The starting design is a nanobody modelled against bacterial 3-dehydroquinate dehydratase, gripping a largely helical patch mainly through CDR2 and CDR3. All the structures here are predictions, and the changes in binding are a computational model's judgement of them rather than measurements.

Target: MKKILVLNGPNLNKLGLREPEVYGSATLHDLEMMLANALPDLKFEFVQSNHEGTLIDALQQAEQNGFDGIIANFGGFSHTSVAILDALKLVSLPKVEVHFSNIHAREEFRERSLTAREMDGVIAGFGADSYLLGVLAVQSLLEKRAGKE

Starting nanobody: QVQLVESGGGSVQAGGSLRLSCAASGRTSSIYTMAWFRQAPGKERENVAVIWLLFDITYYAESVKGRFTISRDNAKNTVYLQMNSLKPEDTAVYYCAARPRRDGFPLYPEAYDYWGQGTQVTVSS

Here is the predicted structure of the unmutated complex.
Amino acid sequence: MKKILVLNGPNLNKLGLREPEVYGSATLHDLEMMLANALPDLKFEFVQSNHEGTLIDALQQAEQNGFDGIIANFGGFSHTSVAILDALKLVSLPKVEVHFSNIHAREEFRERSLTAREMDGVIAGFGADSYLLGVLAVQSLLEKRAGKE
Amino acid sequence: QVQLVESGGGSVQAGGSLRLSCAASGRTSSIYTMAWFRQAPGKERENVAVIWLLFDITYYAESVKGRFTISRDNAKNTVYLQMNSLKPEDTAVYYCAARPRRDGFPLYPEAYDYWGQGTQVTVSS
């Protein structure tokens, strides 16, 4: 059974408290439950933090903790954090960055996700489904690596 | 645009089965997700099941998991809801919904642009 680490950066724990007419009423917990129940053959661990160091520690320890792949929404850190970028360089696991897009409308028109440079790919603009699609992308990368053996 | 037509509703006794169908027409190639929702009298419309069409990934509300199955036939542009082991609390109007947009949360009605008129399911004890 493959084990997927899902990282969420700053403020994503407050997703459901935003204006429902613009962002919907979905919480981070709702998203986690959707992923786990839609993909029951995968094991998930979810980590959200407003702190760079917590996210960096999770990245550094992911392979040792038995994770097979990573999806991450670094929130605002995606545009600013050299520290997370450098941590991503240390990670050999498949890793895909995801964005909601409609919660961060400006990000759809901005090309500068700093962290994206070290990700295997980026999925943005599908709202909550970006996470589902991100996991599918990680699975595809895992299949490709297994086929090389 | 997309039109959705549900069929297959009716009355059954508890423990019985029904199969609902939702036929889609119009610009169906743009549809990303289809879902079934239900609404009992005096209650909010709630998600029953979701299917992401490109990957055949499915989701089920906890109250129906193991009893209901969502499936599709691409050749007919039709989505089905097989409902087994029906209970009186499953009594509701069942709605098929579809969304082409990428925003929103697919378990919530607000994410869906297209809706059928609904079909009544009644489960007597």
């Amino acid at each position: 059974m493959k084990k997927i680490l899902v990282l969420n950066g700053p403020n994503l724990n407050k997703l459901g408290l935003r204006e429902p007419e613009v962002y919907g009423s979905a919480t981070l917990h709702d998203l986690e439950m959707m992923l786990a129940n839609a993909l029951p053959d995968l094991k998930f661990e979810f980590v959200q933090s407003n702190h760079e160091g917590t996210l960096i520690d999770a990245l550094q320890q992911a392979e040792q903790n038995g994770f097979d792949g990573i999806i991450a929404n670094f929130g605002g850190f995606s545009h600013t954090s050299v520290a997370i970028l450098d941590a991503l360089k240390l990670v050999s696991l498949p890793k895909v960055e995801v964005h909601f897009s409609n919660i961060h409308a400006r990000e759809e028109f901005r090309e500068r996700s700093l962290t994206a440079r070290e990700m295997d790919g980026v999925i943005a603009g599908f709202g909550a489904d970006s996470y589902l699609l991100g996991v599918l992308a990680v699975q595809s990368l895992l299949e490709k690596r297994a086929g090389k053996e | 645009q997309v039109q959705l037509v549900e069929s297959g509703g009716g009355s059954v006794q508890a423990g019985g089965s029904l199969r609902l169908s939702c036929a889609a027409s119009g610009r169906t190639s743009s549809i990303y997700t289809m879902a079934w929702f239900r609404q009992a009298p005096g209650k909010e419309r709630e998600n029953v099941a979701v299917i992401w069409l490109l990957f055949d990934i499915t989701y089920y509300a906890e109250s129906v998991k193991g009893r209901f199955t969502i499936s599709r036939d691409n050749a007919k542009n039709t989505v089905y809801l097989q409902m087994n082991s029906l209970k009186p609390e499953d009594t509701a109007v069942y709605y098929c919904a579809a969304r082409p947009r990428r925003d929103g949360f697919p378990l919530y009605p607000e994410a869906y642009d297209y809706w059928g008129q609904g079909t009544q399911v009644t489960v007597s004890s």

Numbering is sequential along each chain, without antibody conventions. In CDR2, Trp52, Phe55, Ile57 and Tyr59 cover a mostly nonpolar target surface that includes Met34, Ala38, Leu132, Leu133 and Leu136. In CDR3, Phe105 sits among the target's Ala26, Asp30, Leu31, Met34 and Ala128, with Pro106 also on Met34. The target's Asp129 meets the nanobody's Tyr32, Trp52 and Arg99. Every substitution is made in the nanobody, on the running best.

The first candidate combines tyrosine 59 to asparagine with arginine 102 to glutamine, and is expected to bind about as well as the start. Asn59 trades packing on the target's Met34 and Asn37 for a hydrogen bond to the Ala38 backbone. Gln102 keeps the target's Phe126 but loses Gly125 and a backbone hydrogen bond to Gly127. Neither substitution is kept.

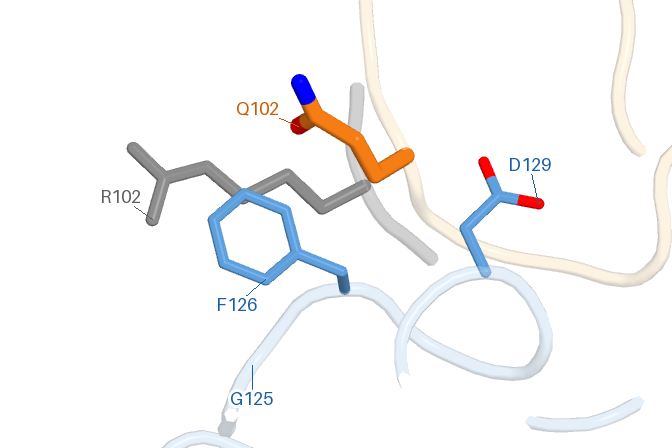
Arginine 102 to glutamine near the target's Gly125, Phe126 and Asp129, with the old side chain gray, the new one orange and target residues blue. The close-ups each come from a single predicted structure, whose polar contacts are dashed; the text follows the consensus of the predictions, so the two can differ.

Arginine 102 to lysine also leaves predicted binding essentially unchanged. Lysine still lies against the target's Gly125 and Phe126, and a hydrogen bond to the Gly125 backbone replaces the one to Gly127. One long, positive side chain seems as good as another, and arginine stays.

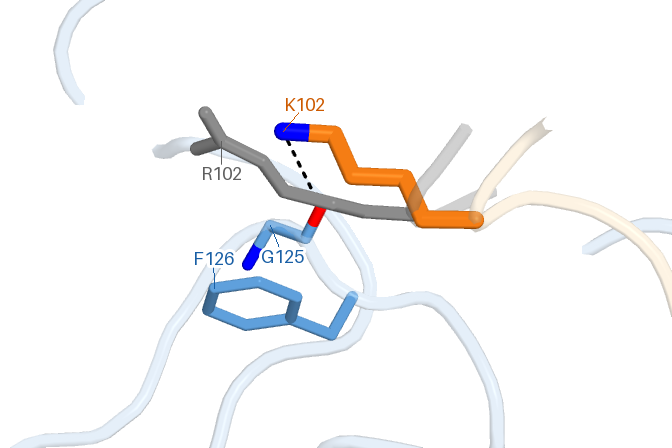
Arginine 102 to lysine beside the target's Gly125 and Phe126.

With phenylalanine 105 to glutamate and proline 106 to isoleucine, the candidate is expected to be a much weaker binder. The model cannot place it reliably. Glutamate would bring negative charge among nonpolar groups and near the target's Asp30, while losing proline could loosen the loop. Either might be responsible.

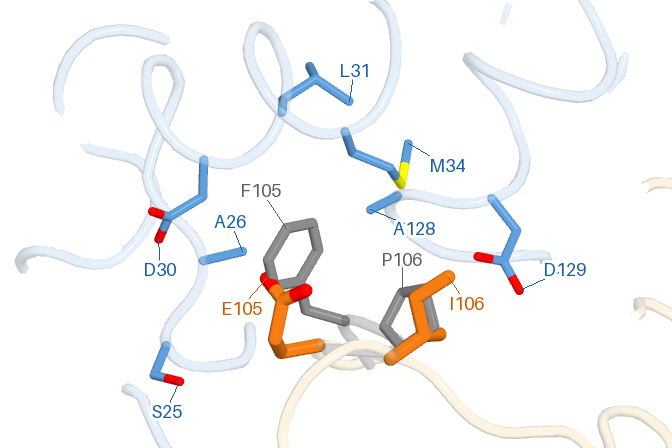
Phenylalanine 105 to glutamate and proline 106 to isoleucine, with the target's Asp30, Leu31, Met34 and Ala128.

Arginine 99 to glutamine makes no appreciable difference to expected binding. The salt bridge to the target's Asp129 disappears, and glutamine finds no lasting partner. The charge pair may barely repay the cost of shedding water. The running best keeps Arg99.

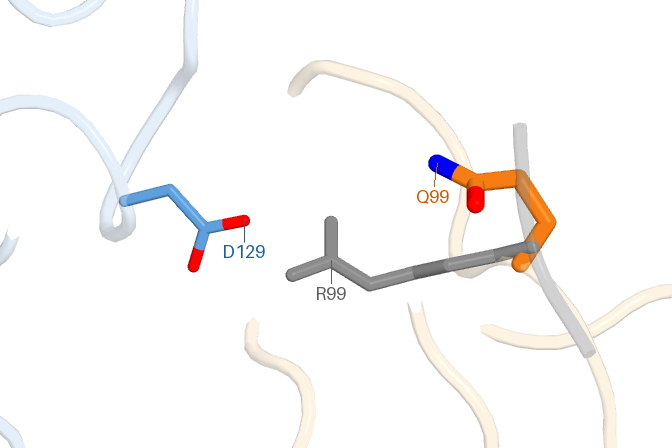
Arginine 99 to glutamine opposite the target's Asp129.

Phenylalanine 105 to tryptophan is expected to give a weaker binder. No dependable pose emerges, so new contacts cannot be read. Since tryptophan is also aromatic, I suspect the space between the target's Leu31, Met34 and Ala128 is selective for size and shape.

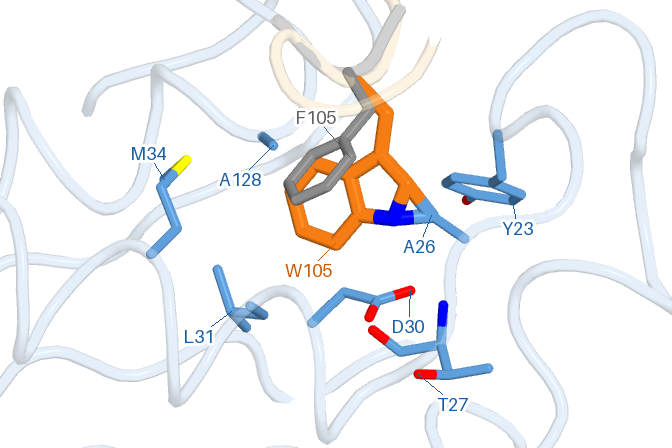
Phenylalanine 105 to tryptophan among the target's Ala26, Asp30, Leu31, Met34 and Ala128.

Arginine 102 to leucine is expected to make a stronger binder, and becomes the running best. Leucine gives up the target's Gly125 and Gly127 and rests on Phe126 and Asp129. The nanobody's Gly104 gains a backbone hydrogen bond with the target's Ala128, and Tyr108 settles against Asp30, though Ile57 loses Leu132. A compact nonpolar group may suit the Phe126 ring better than the polar side chains do, letting the loop reseat.

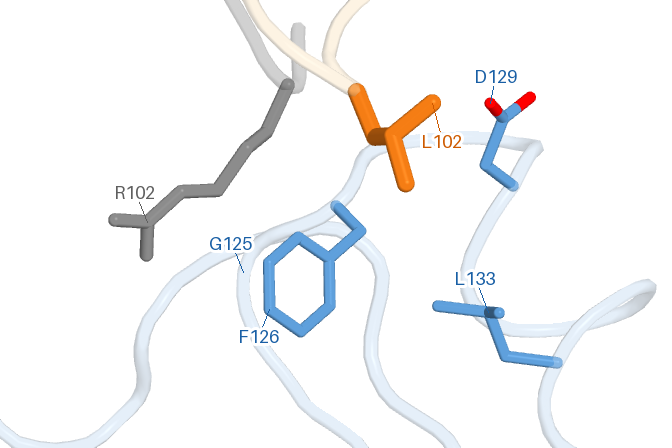
Arginine 102 to leucine with the target's Gly125, Phe126, Asp129 and Leu133.

Pairing tyrosine 32 to tryptophan with tyrosine 108 to phenylalanine yields a candidate expected to be a stronger binder, and both are carried forward. Position 32 has no persistent contact just before or after. Phe108 stays on the target's Ser25, Ala26 and Asp30, without the hydroxyl's hydrogen bond to Asp30. Elsewhere, Phe105 reaches the target's Leu15, Pro106 its Asp129 and Glu110 its Gly24. CDR3 appears to fit more closely, but neither substitution can be credited alone.

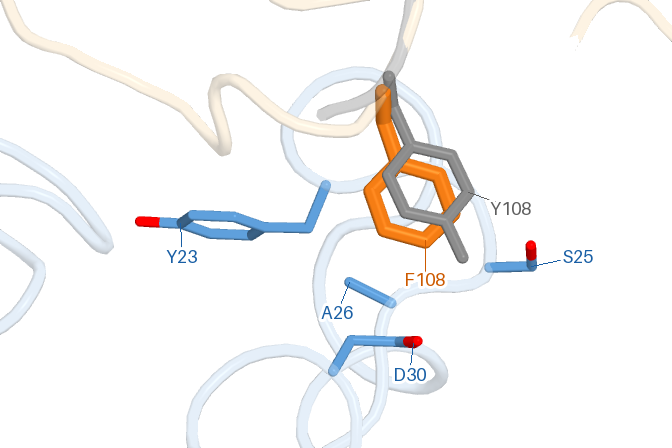
Tyrosine 108 to phenylalanine by the target's Tyr23, Ser25, Ala26 and Asp30.

After leucine 107 to phenylalanine, the nanobody is expected to be a far weaker binder. Leucine lay on the target's Met34, and the ring touches both Met34 and Asp30. However, Phe105 leaves Met34 and meets the target's Phe100, Pro106 loses Asp129, and Phe108 loses Ser25. The added bulk probably displaces its neighbours.

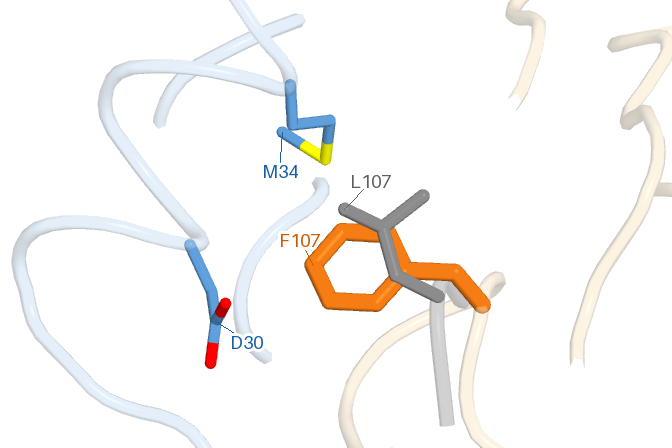
Leucine 107 to phenylalanine against the target's Asp30 and Met34.

Leucine 107 to phenylalanine together with phenylalanine 108 to tyrosine is likewise expected to be much weaker than the running best. Tyr108 regains the hydrogen bond to the target's Asp30 but comes off Ser25 and Ala26, while Pro106 loses Asp129 and Glu110 loses Gly24. The restored bond does not appear to offset the ring at 107.

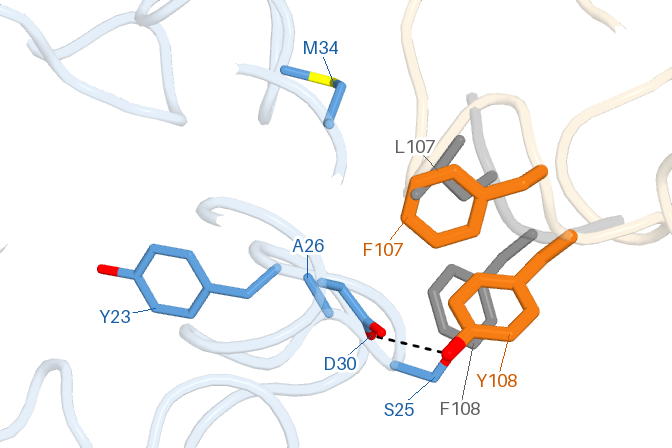
Leucine 107 to phenylalanine and phenylalanine 108 to tyrosine, with the target's Ser25, Ala26, Asp30 and Met34.

In CDR2, phenylalanine 55 to arginine produces what is expected to be a weaker binder. The ring covered the target's Leu133 and Leu136, whereas arginine reaches only Leu136. Phe105 and Pro106 also lose the target's Leu15 and Asp129, respectively. A flexible, charged group is presumably a poor cover for two leucines.

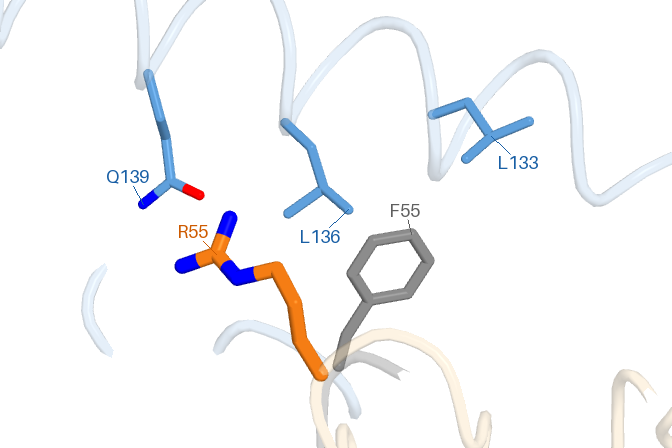
Phenylalanine 55 to arginine near the target's Leu133, Leu136 and Gln139.

The candidate with isoleucine 57 to valine and phenylalanine 108 to tyrosine is expected to be a weaker binder. One carbon shorter, Val57 keeps the target's Ala38 but misses Leu39 and Leu136. Tyr108 hydrogen-bonds to Asp30, while Phe105 loses Leu15 and Glu110 loses Gly24. Thinner nonpolar packing is a plausible cause, though the two effects cannot be separated.

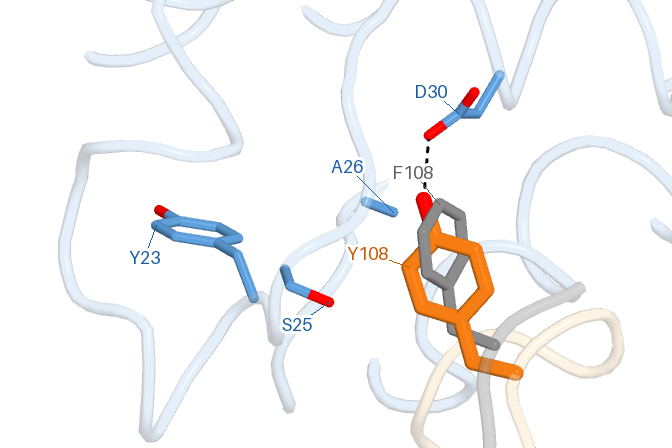
Phenylalanine 108 to tyrosine alongside the target's Tyr23, Ser25, Ala26 and Asp30.

For phenylalanine 108 to threonine, expected binding is about level with the running best, which stays as it is. Threonine merely grazes the target's Tyr23 and Ala26, and Phe105 and Pro106 lose Leu15 and Asp129. The contacts do not explain this tolerance, but the ring at 108 seems dispensable.

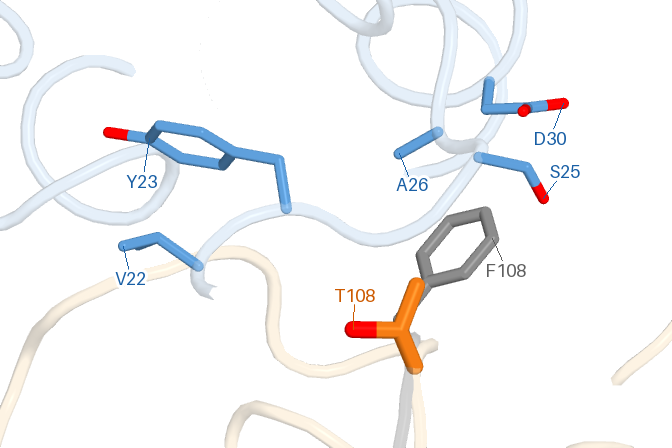
Phenylalanine 108 to threonine near the target's Tyr23, Ser25, Ala26 and Asp30.

A weaker binder is expected from leucine 107 to asparagine. Asparagine fails to hold the target's Met34; Phe105 again trades Met34 for the target's Phe100, and Phe108 loses Ser25. Since both a larger ring and a polar group disturb the loop, leucine probably supplies the combination of size and nonpolar surface that supports it.

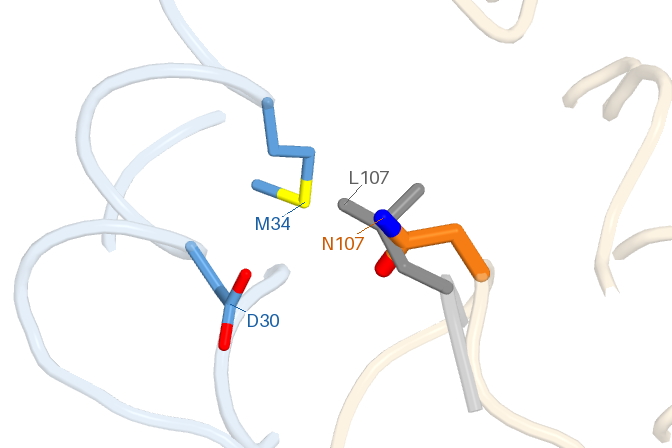
Leucine 107 to asparagine by the target's Asp30 and Met34.

Proline 100 to valine is expected to be a stronger binder and takes over as the running best. Neither residue makes steady contact with the target. Yet Trp32 now meets the target's Phe126, Asp103 its Val22 and Glu110 its Glu21, while Leu102 and Pro106 leave Asp129. The effect looks indirect, perhaps because removing proline's backbone constraint lets CDR3 settle differently.

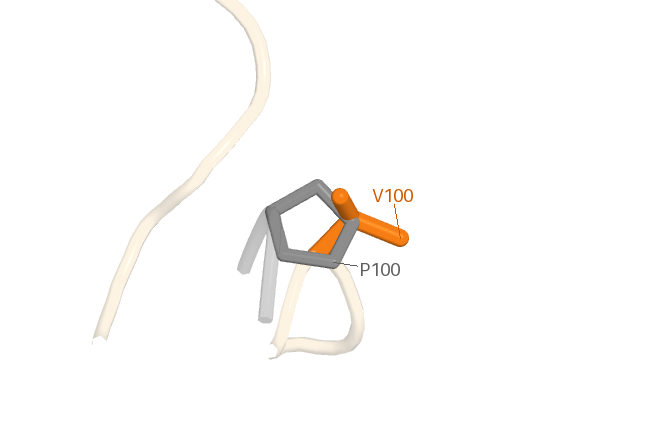
Proline 100 to valine, with no target residue near enough to be drawn.

Tryptophan 32 to asparagine is expected to bind much as the running best does, and is not adopted. Tryptophan's packing on the target's Phe126 and its hydrogen bond to Asp129 both vanish without replacement. These CDR1 contacts apparently contribute little.

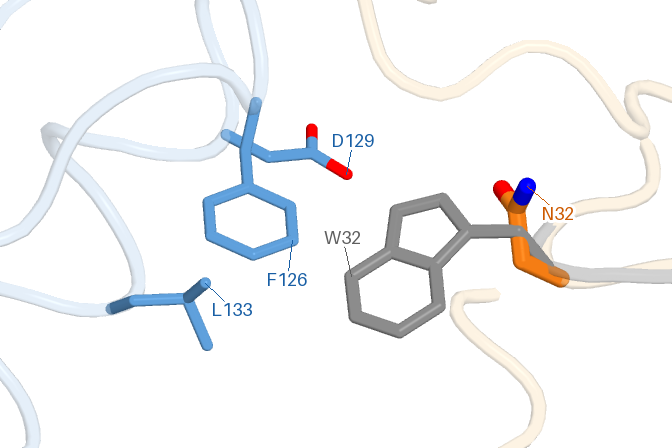
Tryptophan 32 to asparagine near the target's Phe126, Asp129 and Leu133.

Combining tryptophan 52 to asparagine with proline 106 to leucine gives a candidate expected to be a far weaker binder. Its placement is too uncertain to interpret. Trp52 had spanned the target's Met34, Ala38, Leu132 and Asp129, hydrogen-bonding to the last, and asparagine could hardly fill that space. Pro106 also lay on Met34, so either loss could matter.

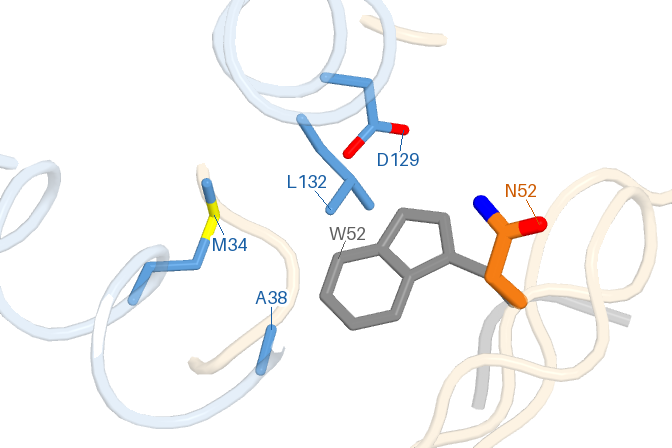
Tryptophan 52 to asparagine among the target's Met34, Ala38, Asp129 and Leu132.

Proline 106 to lysine with leucine 107 to threonine is also expected to make a much weaker binder. Again the model finds no trustworthy pose. Both original residues rested on the target's Met34, whose nonpolar side chain probably suits neither a charged nor a small polar partner.

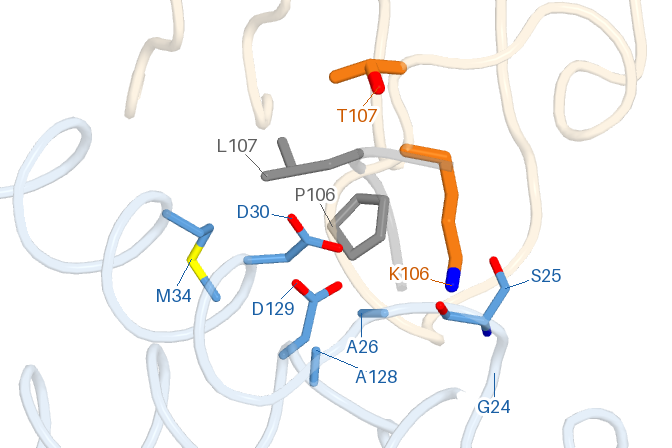
Proline 106 to lysine and leucine 107 to threonine, with the target's Ala26, Asp30, Met34 and Asp129.

The best design overall carries tyrosine 32 to tryptophan, proline 100 to valine, arginine 102 to leucine and tyrosine 108 to phenylalanine. It has a confidently modelled interface and is expected to be a much stronger binder than the start.

Final nanobody: QVQLVESGGGSVQAGGSLRLSCAASGRTSSIWTMAWFRQAPGKERENVAVIWLLFDITYYAESVKGRFTISRDNAKNTVYLQMNSLKPEDTAVYYCAARVRLDGFPLFPEAYDYWGQGTQVTVSS

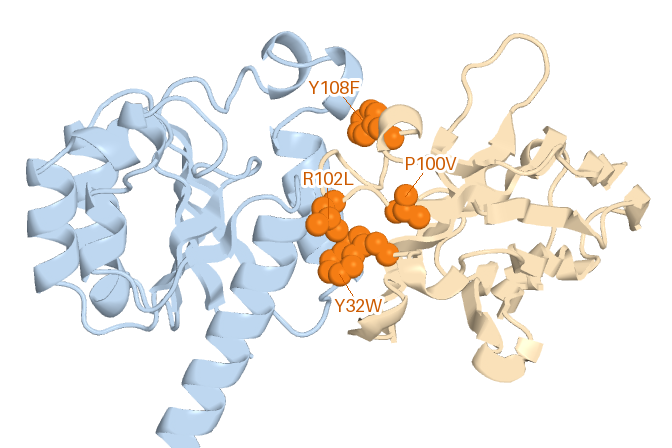
The final complex, with the target pale blue, the nanobody pale orange and the side chains that differ from the start as orange spheres.

For this target, the predictions favor well-fitted nonpolar packing around its Met34 and nearby leucines. In the nanobody, that means phenylalanine at 105, leucine at 107 and a nonpolar ring at 55. Trp52, Ile57 and Pro106 look worth keeping too, although each is only changed alongside another residue. Leucine is preferred at 102, against the target's Phe126, and valine over proline at 100, apparently for loop shape. Positions 32, 99 and 108 accept smaller polar residues, so their side-chain contacts seem secondary. The predictions argue against larger rings at 105 or 107, and against charged or polar replacements on the nonpolar patch.